# A nanobody against a DUF4351 domain-containing protein from Pseudomonadota

Target sequence: QGIQQGIQQGIQQGIQQGRVEGRHEGEALLLARLLARRFGPLPDWVDQRLAQASDDELNSWGEAMLSAPTLAAVFSERQH

Starting nanobody (VHH): EVQLVESGGGLVQAGGSLRLSCVASGIDISNDILAWYRQPPGNERDWVATIHEEQAMYADSVKGRFTVSRDNAKNTLYLQMNSLEPEDTATYYCWDLDNQIWGQGTLVTVSS

This is the structural model for those sequences.
């Protein structure tokens, strides 16, 4: 589900409205930008993984990406 | 010389508010990925919030209470902390991912 392509509009709605769905989509877009900024162009599986992520997974990966040594390590530290 | 310097910490009663600042010198942080961390006494450093451009993420423990923001004209990162709890007591650090630089920290103590 191309979460990255749909996120731009969802981010604007979610942030202004405070809805869980929009906040979730905004966090996924931010995380994708952070990962790409740190690790370079992202393989396609990352987009799919982010599109299916829970709120807990997004938060865990957001924390992990700040210190993880590799892209793969970010996703191996997910919470239950 | 490149530095991040936090300020604004202090003693505050539970339920109170505090605004932390992190001023950058020697670098322009306007396009950087920036984060706040905190280290409670005797514990490891915990992630608090991340901001890039206008988008932010927050640790669950601070969502709805803390807001990260920045003022590019002042080259400064902020953390607005509301509804403070004793568990928020920690030394707060700012971090610039792009330049891999930590600030020196500012102590926040929340009394019950």
């Amino acid at each position: 589900q191309g979460i990255q392509q749909g996120i731009q509009q969802g981010i604007q709605q979610g942030i202004q409205q405070g809805r869980v769905e929009g906040r979730h989509e905004g966090e996924a877009l931010l995380l994708a930008r952070l990962l790409a900024r740190r690790f370079g162009p992202l393989p396609d599986w990352v987009d799919q993984r982010l599109a299916q992520a829970s709120d807990d997974e997004l938060n865990s990966w957001g924390e992990a990406m700040l210190s993880a040594p590799t892209l793969a390590a970010v996703f191996s530290e997910r919470q239950h | 010389e490149v530095q991040l310097v936090e300020s604004g910490g202090g003693l505050v009663q539970a339920g109170g508010s505090l605004r932390l600042s992190c001023v950058a010198s020697g670098i322009d942080i306007s396009n950087d990925i920036l984060a706040w961390y905190r280290q409670p006494p005797g514990n490891e450093r915990d992630w608090v919030a991340t901001i890039h451009e206008e988008q932010a993420m927050y640790a669950d423990s601070v969502k709805g209470r803390f807001t990260v923001s920045r003022d590019n004209a002042k080259n400064t990162l902020y953390l607005q902390m509301n509804s403070l709890e004793p568990e928020d007591t920690a030394t707060y650090y700012c971090w610039d991912l792009d330049n891999q630089i930590w600030g020196q920290g500012t102590l926040v103590t929340v009394s019950s």

The site was a helical surface of the target, with leucines L30, L34 and L66, a group of arginines (R33, R37 and R38), and polar residues including E27 and N59. In the starting binder, CDR2 lay against L30 and L34, while Y37, W47 and W95 gathered around L66. Binder E53 formed a salt bridge with target R33, and binder D98 made one with target R37.

Residues are numbered sequentially along each chain, not by an antibody scheme. Every structure and outcome here reflects how a prediction model saw the interface, and none was measured in a laboratory. Each candidate was built from and compared with the parent sequence, meaning the best design up to that point.

## The three loops over the leucines and arginines

The first candidate put two tryptophans into CDR1, D32W and I33W, and computed binding went down. Binder I33 had rested against target L34 and R37, whereas D32 only grazed R37. The mutant could not be placed on the target with confidence. Adjacent indole rings may have been too bulky here, though neither was tested alone.

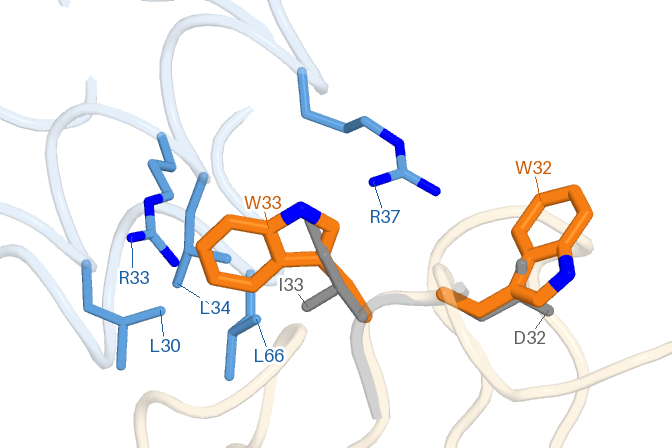
Binder I33W and D32W overlaid on the parent's pose, with old side chains in gray, new ones in orange, and target L30, R33, L34, R37 and L66 in blue. The close-ups each come from a single predicted structure, whose polar contacts are dashed; some don't hold up in repeat predictions, and the text doesn't count them.

Pairing M57E in CDR2 with L97M in CDR3 made the modelled interaction weaker. Binder M57 had lain across target E27, L30 and G62, and L97 against R38; the new side chains had no reliable position. A glutamate at 57 would bring negative charge toward target E27, a plausible penalty, but L97M could also have contributed.

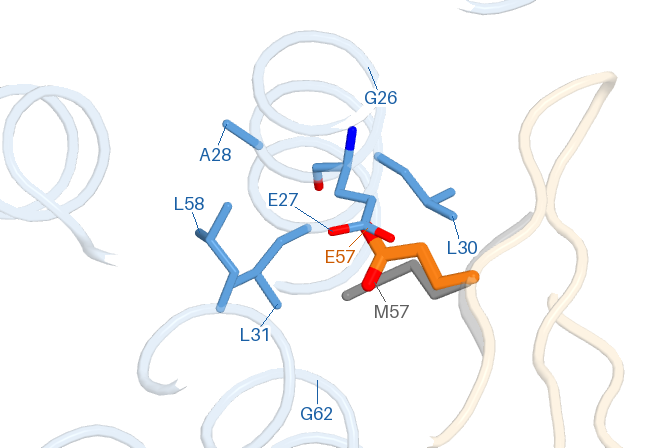
Binder M57E superimposed on the parent's pose, near target E27, L30, L58 and G62.

With D98N alone, the candidate underperformed in silico. The binder's aspartate had formed a salt bridge with target R37, and without it no well-defined complex emerged. Asparagine is almost the same size as aspartate but neutral, so the result pointed to the charge as the useful feature of this CDR3 residue.

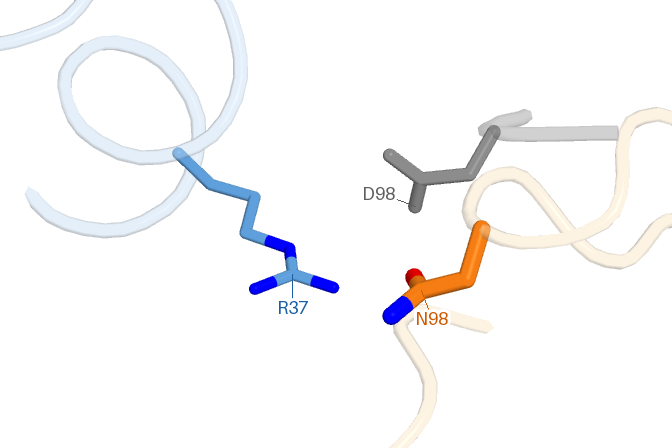
Binder D98N beside target R37.

Two neighbouring CDR2 mutations, Q55N and A56L, left computed binding about level, and the parent sequence was retained. The shorter amide at 55 met target G26 instead of L30, while position 56 still only brushed E27 and L30. Elsewhere, binder W47 gained contact with target G62, T50 with L30, and L97 with L34, but W95 lost L66. These gains and losses may have roughly cancelled.

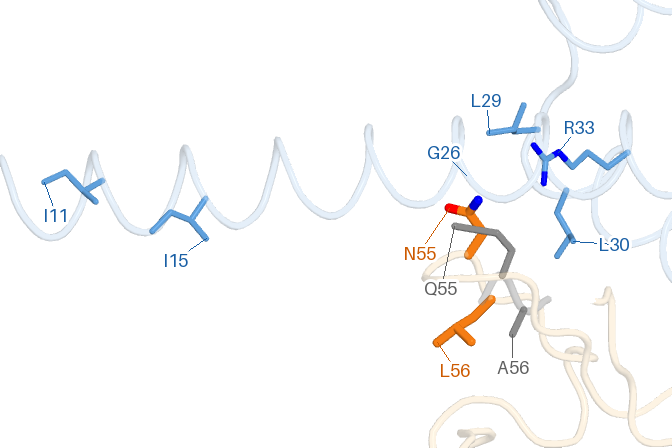
Binder Q55N and A56L, with target residues including G26, L29, L30 and R33.

The modelled interaction weakened when N31I in CDR1 was combined with Q55E. Binder N31 had made a backbone hydrogen bond to target R37, and Q55 had touched L30. The prediction gave no trustworthy arrangement for the mutant. A carboxylate beside a leucine could be costly to desolvate, and a branched residue at 31 might have shifted the loop, but the two effects could not be separated.

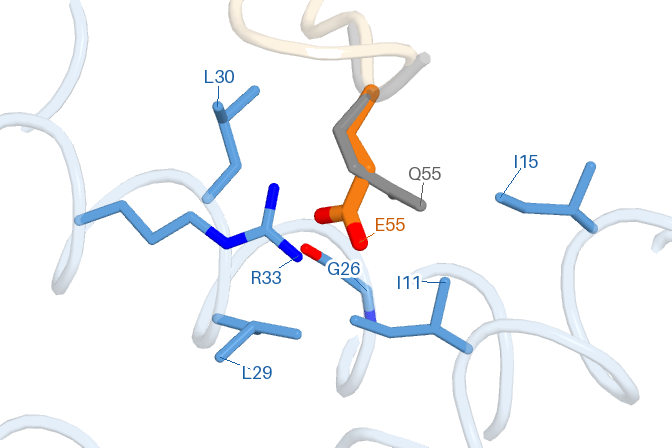
Binder Q55E laid onto the parent's pose, near target G26, L29, L30 and R33.

Next came M57F on its own, which lowered computed binding. The binder's methionine had fitted against target E27, L30 and G62, whereas the phenylalanine variant's placement was uncertain. Both residues are hydrophobic, so shape was the likelier issue: methionine can bend along a helical surface in ways that a rigid ring cannot.

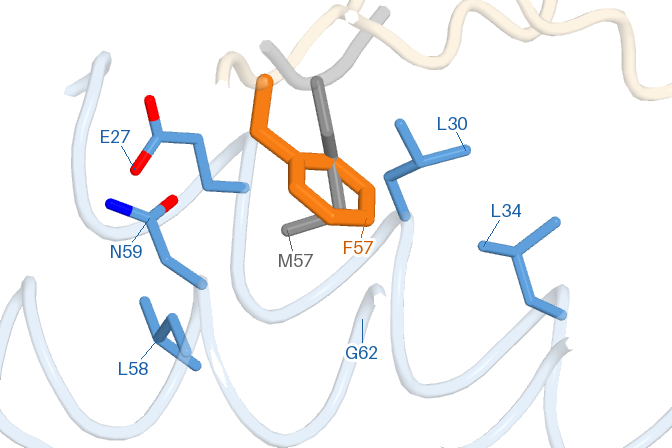
Binder M57F among target E27, L30, L34, L58, N59 and G62.

A candidate carrying Q55Y and M57E underperformed the parent sequence in silico. Both original binder residues had touched target L30, with M57 also reaching E27 and G62, and the double mutant found no convincing seat. Repulsion between the new glutamate and target E27 was again a possible cause, and the tyrosine's share remained unknown.

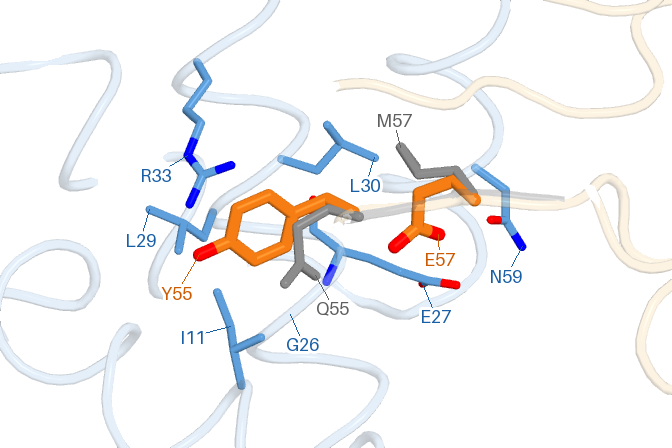
Binder M57E and Q55Y overlaid on the parent's pose, with target E27, L29, L30, R33 and N59.

Computed binding also fell with N31A and D98Y. The binder had held target R37 from both positions, through a backbone hydrogen bond at 31 and a salt bridge at 98. The new geometry was too uncertain to read. Tyrosine could not supply the lost charge, which fitted the D98N result, although the alanine may have mattered too.

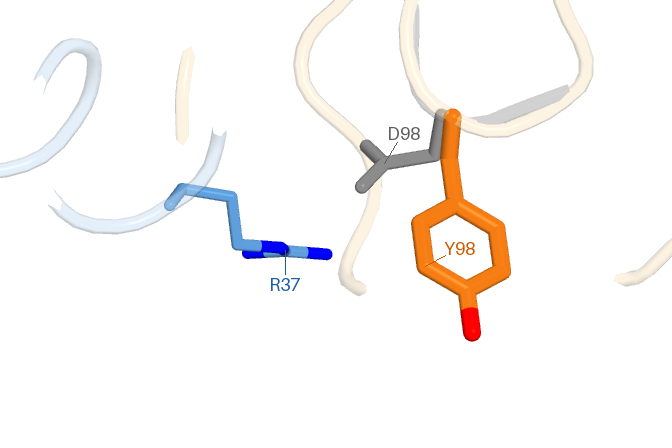
Binder D98Y superimposed on the parent's pose, next to target R37.

## CDR2 and CDR3 around target L30, R37 and L66

Q55M and D98E together made the modelled interaction stronger, and this candidate became the parent sequence. Binder M55 kept the contact with target L30 and added R33, while E98 preserved the salt bridge to R37. Binder H52 also settled against R37, and L97 reached L66. Methionine plausibly suited the leucine and the aliphatic stem of R33, and glutamate offered the same charge with longer reach, but neither mutation could be credited separately.

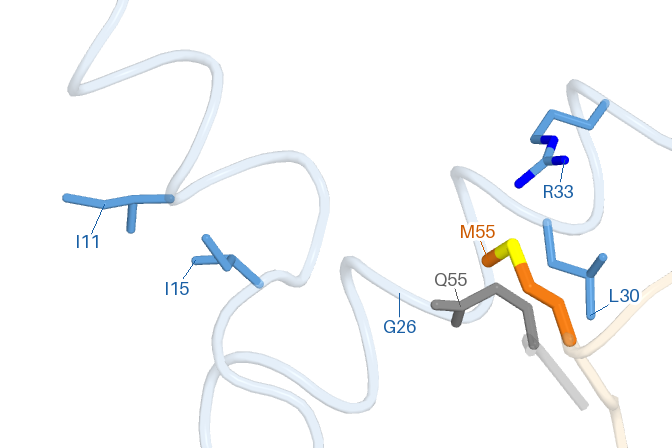
Binder Q55M, with target residues including G26, L30 and R33.

On that background, Y58T in CDR2 with L97V in CDR3 outperformed the parent sequence in silico, and both were carried forward. Binder position 58 stayed peripheral, skimming target N59 before and both E27 and N59 afterwards. The smaller V97 gave up target R38 but kept L66, and binder E98 now lay against R37 as well as pairing with its charge. Smaller side chains may have let the loops settle, though the contacts did not clearly explain the gain.

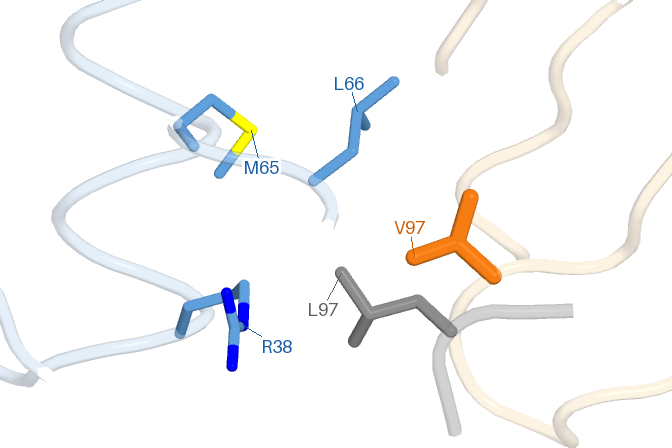
Binder L97V near target R38, M65 and L66.

The single CDR2 mutation H52F raised computed binding and joined the parent sequence. Histidine had contacted target L34 and R37; phenylalanine kept both and extended to L30 and R33. Binder T50 also met L34, and D60 gained a hydrogen bond to target N59. Target residues 30, 33, 34 and 37 fall on one face of a helix, where leucines and arginine stems offer a largely nonpolar surface. That probably suited a phenyl ring better than a polar imidazole.

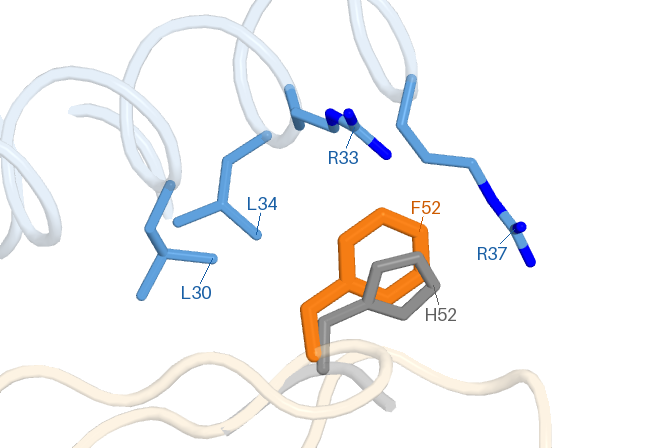
Binder H52F with target L30, R33, L34 and R37.

## The CDR2 flank, between target L29 and N59

When M57Y and A59N were introduced into CDR2, the modelled interaction became much weaker. Binder M57 had still been lying against target E27, L30 and G62, while binder A59 made only glancing contact with the target's N59. No dependable binding mode was predicted for the mutant. As with M57F, a ring may have fitted poorly at 57, though the second mutation left that unproven.

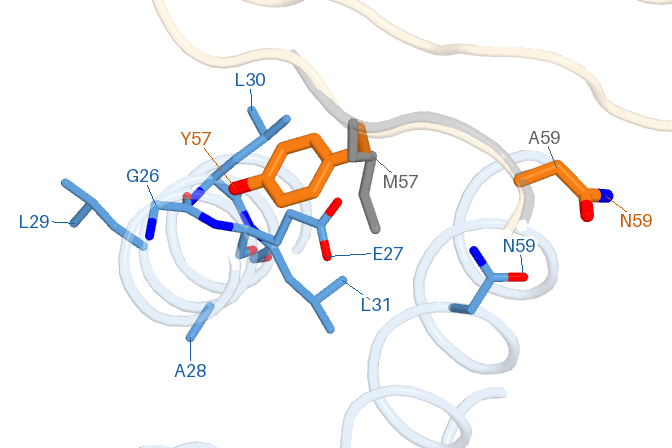
Binder M57Y and A59N laid onto the parent's pose, with target residues including E27, L30 and N59.

M55W in CDR2 plus W95F in CDR3 sent computed binding sharply down. Tryptophan at 55 touched the same target residues that methionine by then did: L29, L30 and R33. The smaller ring at 95, however, scarcely reached target L66. Binder T50 also lost L34, and D60 no longer nestled against target N59. Poorer coverage of L66 was one reasonable explanation, and displacement of CDR2 by the bulky indole was another.

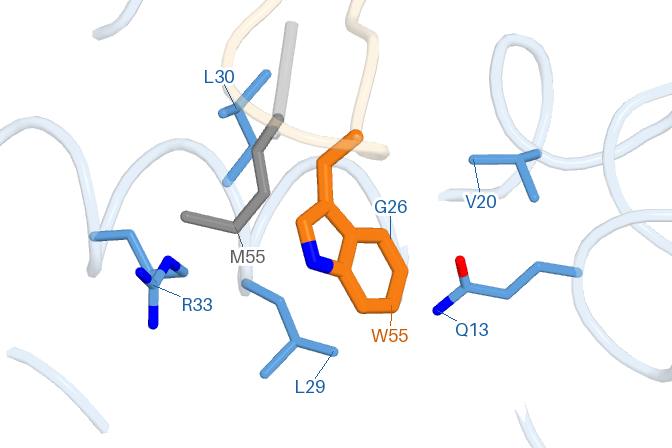
Binder M55W near target G26, L29, L30 and R33.

With T58V, the modelled interaction was essentially unchanged, and the parent sequence kept its threonine. Either binder residue made a backbone hydrogen bond to target N59. Valine has much the same shape as threonine, with a methyl in place of the hydroxyl, so that hydroxyl appeared to contribute little.

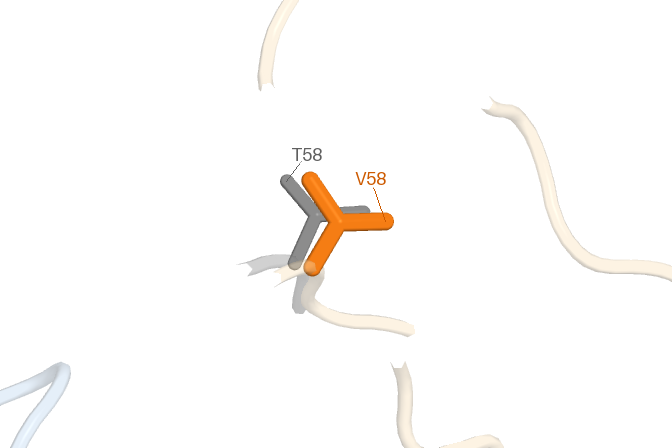
Binder T58V, with no target residue close enough to be drawn.

## CDR3 and CDR1 facing target R37 and L66

The E98W candidate underperformed in silico by a wide margin. Tryptophan still leaned on target R37, but the salt bridge was gone, and binder D60 lost both its hydrogen bond and its close fit with target N59. Aromatic rings can pair well with arginine, yet here contact without negative charge seemed a poor substitute, in line with the earlier neutral replacements at 98.

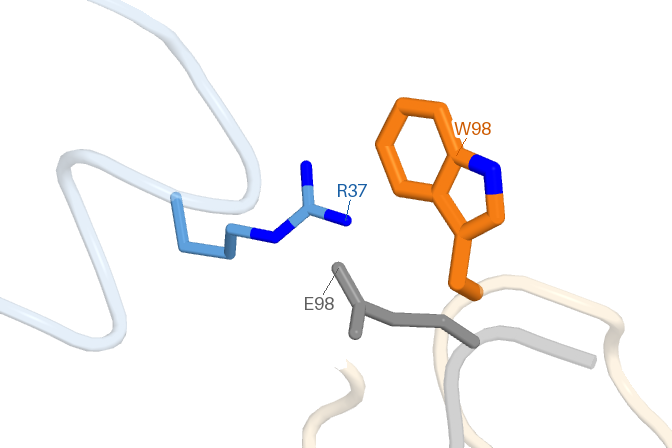
Binder E98W beside target R37.

Combining M55Y with E98D, a return to the original aspartate, greatly weakened the modelled interaction. Binder Y55 retained target L30 and R33 but missed L29. D98 kept the salt bridge to R37 without lying against that side chain as glutamate had. Binder T50 also lost its packing with target L34, M57 with L30, and D60 with N59. The loosening along CDR2 suggested a poorer overall fit, which could have come from the ring, the shorter acid or both.

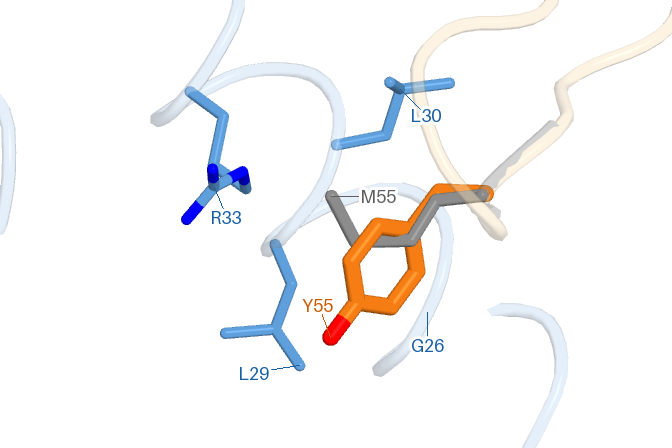
Binder M55Y with target G26, L29, L30 and R33.

After A35H in CDR1, computed binding dropped steeply. The binder's alanine had made only marginal contact with target L66, and the histidine variant could not be positioned reliably. So slight a contact did not explain the loss. There may simply have been too little room for a larger, polar side chain.

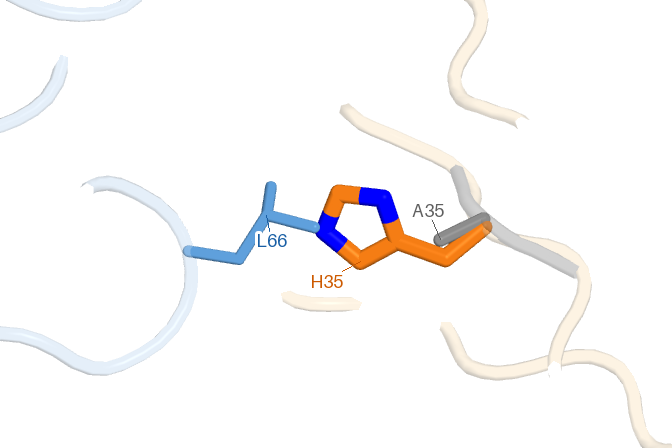
Binder A35H overlaid on the parent's pose, near target L66.

## The whole interface

The best design was the H52F candidate, which also carried Q55M, Y58T, L97V and D98E. It far outperformed the starting nanobody in silico, although confidence in its predicted interface was only moderate.

Final sequence: EVQLVESGGGLVQAGGSLRLSCVASGIDISNDILAWYRQPPGNERDWVATIFEEMAMTADSVKGRFTVSRDNAKNTLYLQMNSLEPEDTATYYCWDVENQIWGQGTLVTVSS

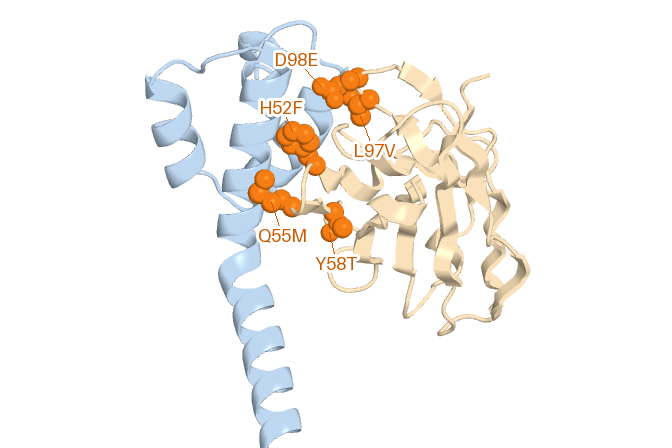
The final complex, with the target in pale blue, the binder in pale orange, and side chains that differ from the start as orange spheres.

The predictions favored nonpolar coverage of the target helix running from L29 to R37. Phenylalanine at binder position 52 was the one improvement isolated by a single mutation. Beside it, flexible methionines were preferred at 55, over target L29, L30 and R33, and at 57, over E27, L30 and G62, although the evidence for 55 came entirely from paired mutations. Binder I33 and T50 added cover for L34.

The target's arginines were best met with acids. Negative charge at binder position 98 was well supported, with glutamate pairing with R37 in the best design, while binder E53, never varied, paired with R33. Target L66 was surrounded by binder Y37, W47, W95 and V97. Toward the edges, binder N31 and T58 made backbone hydrogen bonds to target R37 and N59, with valine serving about as well at 58. In the framework, binder D60 hydrogen-bonded to N59 despite lying near the like charge of target D56, and K63 formed a salt bridge with E27.

The predictions argued against a neutral residue at binder position 98, an aromatic ring at 57, and histidine in place of the small alanine at 35. Less firmly, because the mutations came in pairs, they also disfavored glutamate at 55 or 57, large rings at 55, tryptophans at 32 and 33, and a smaller ring at 95.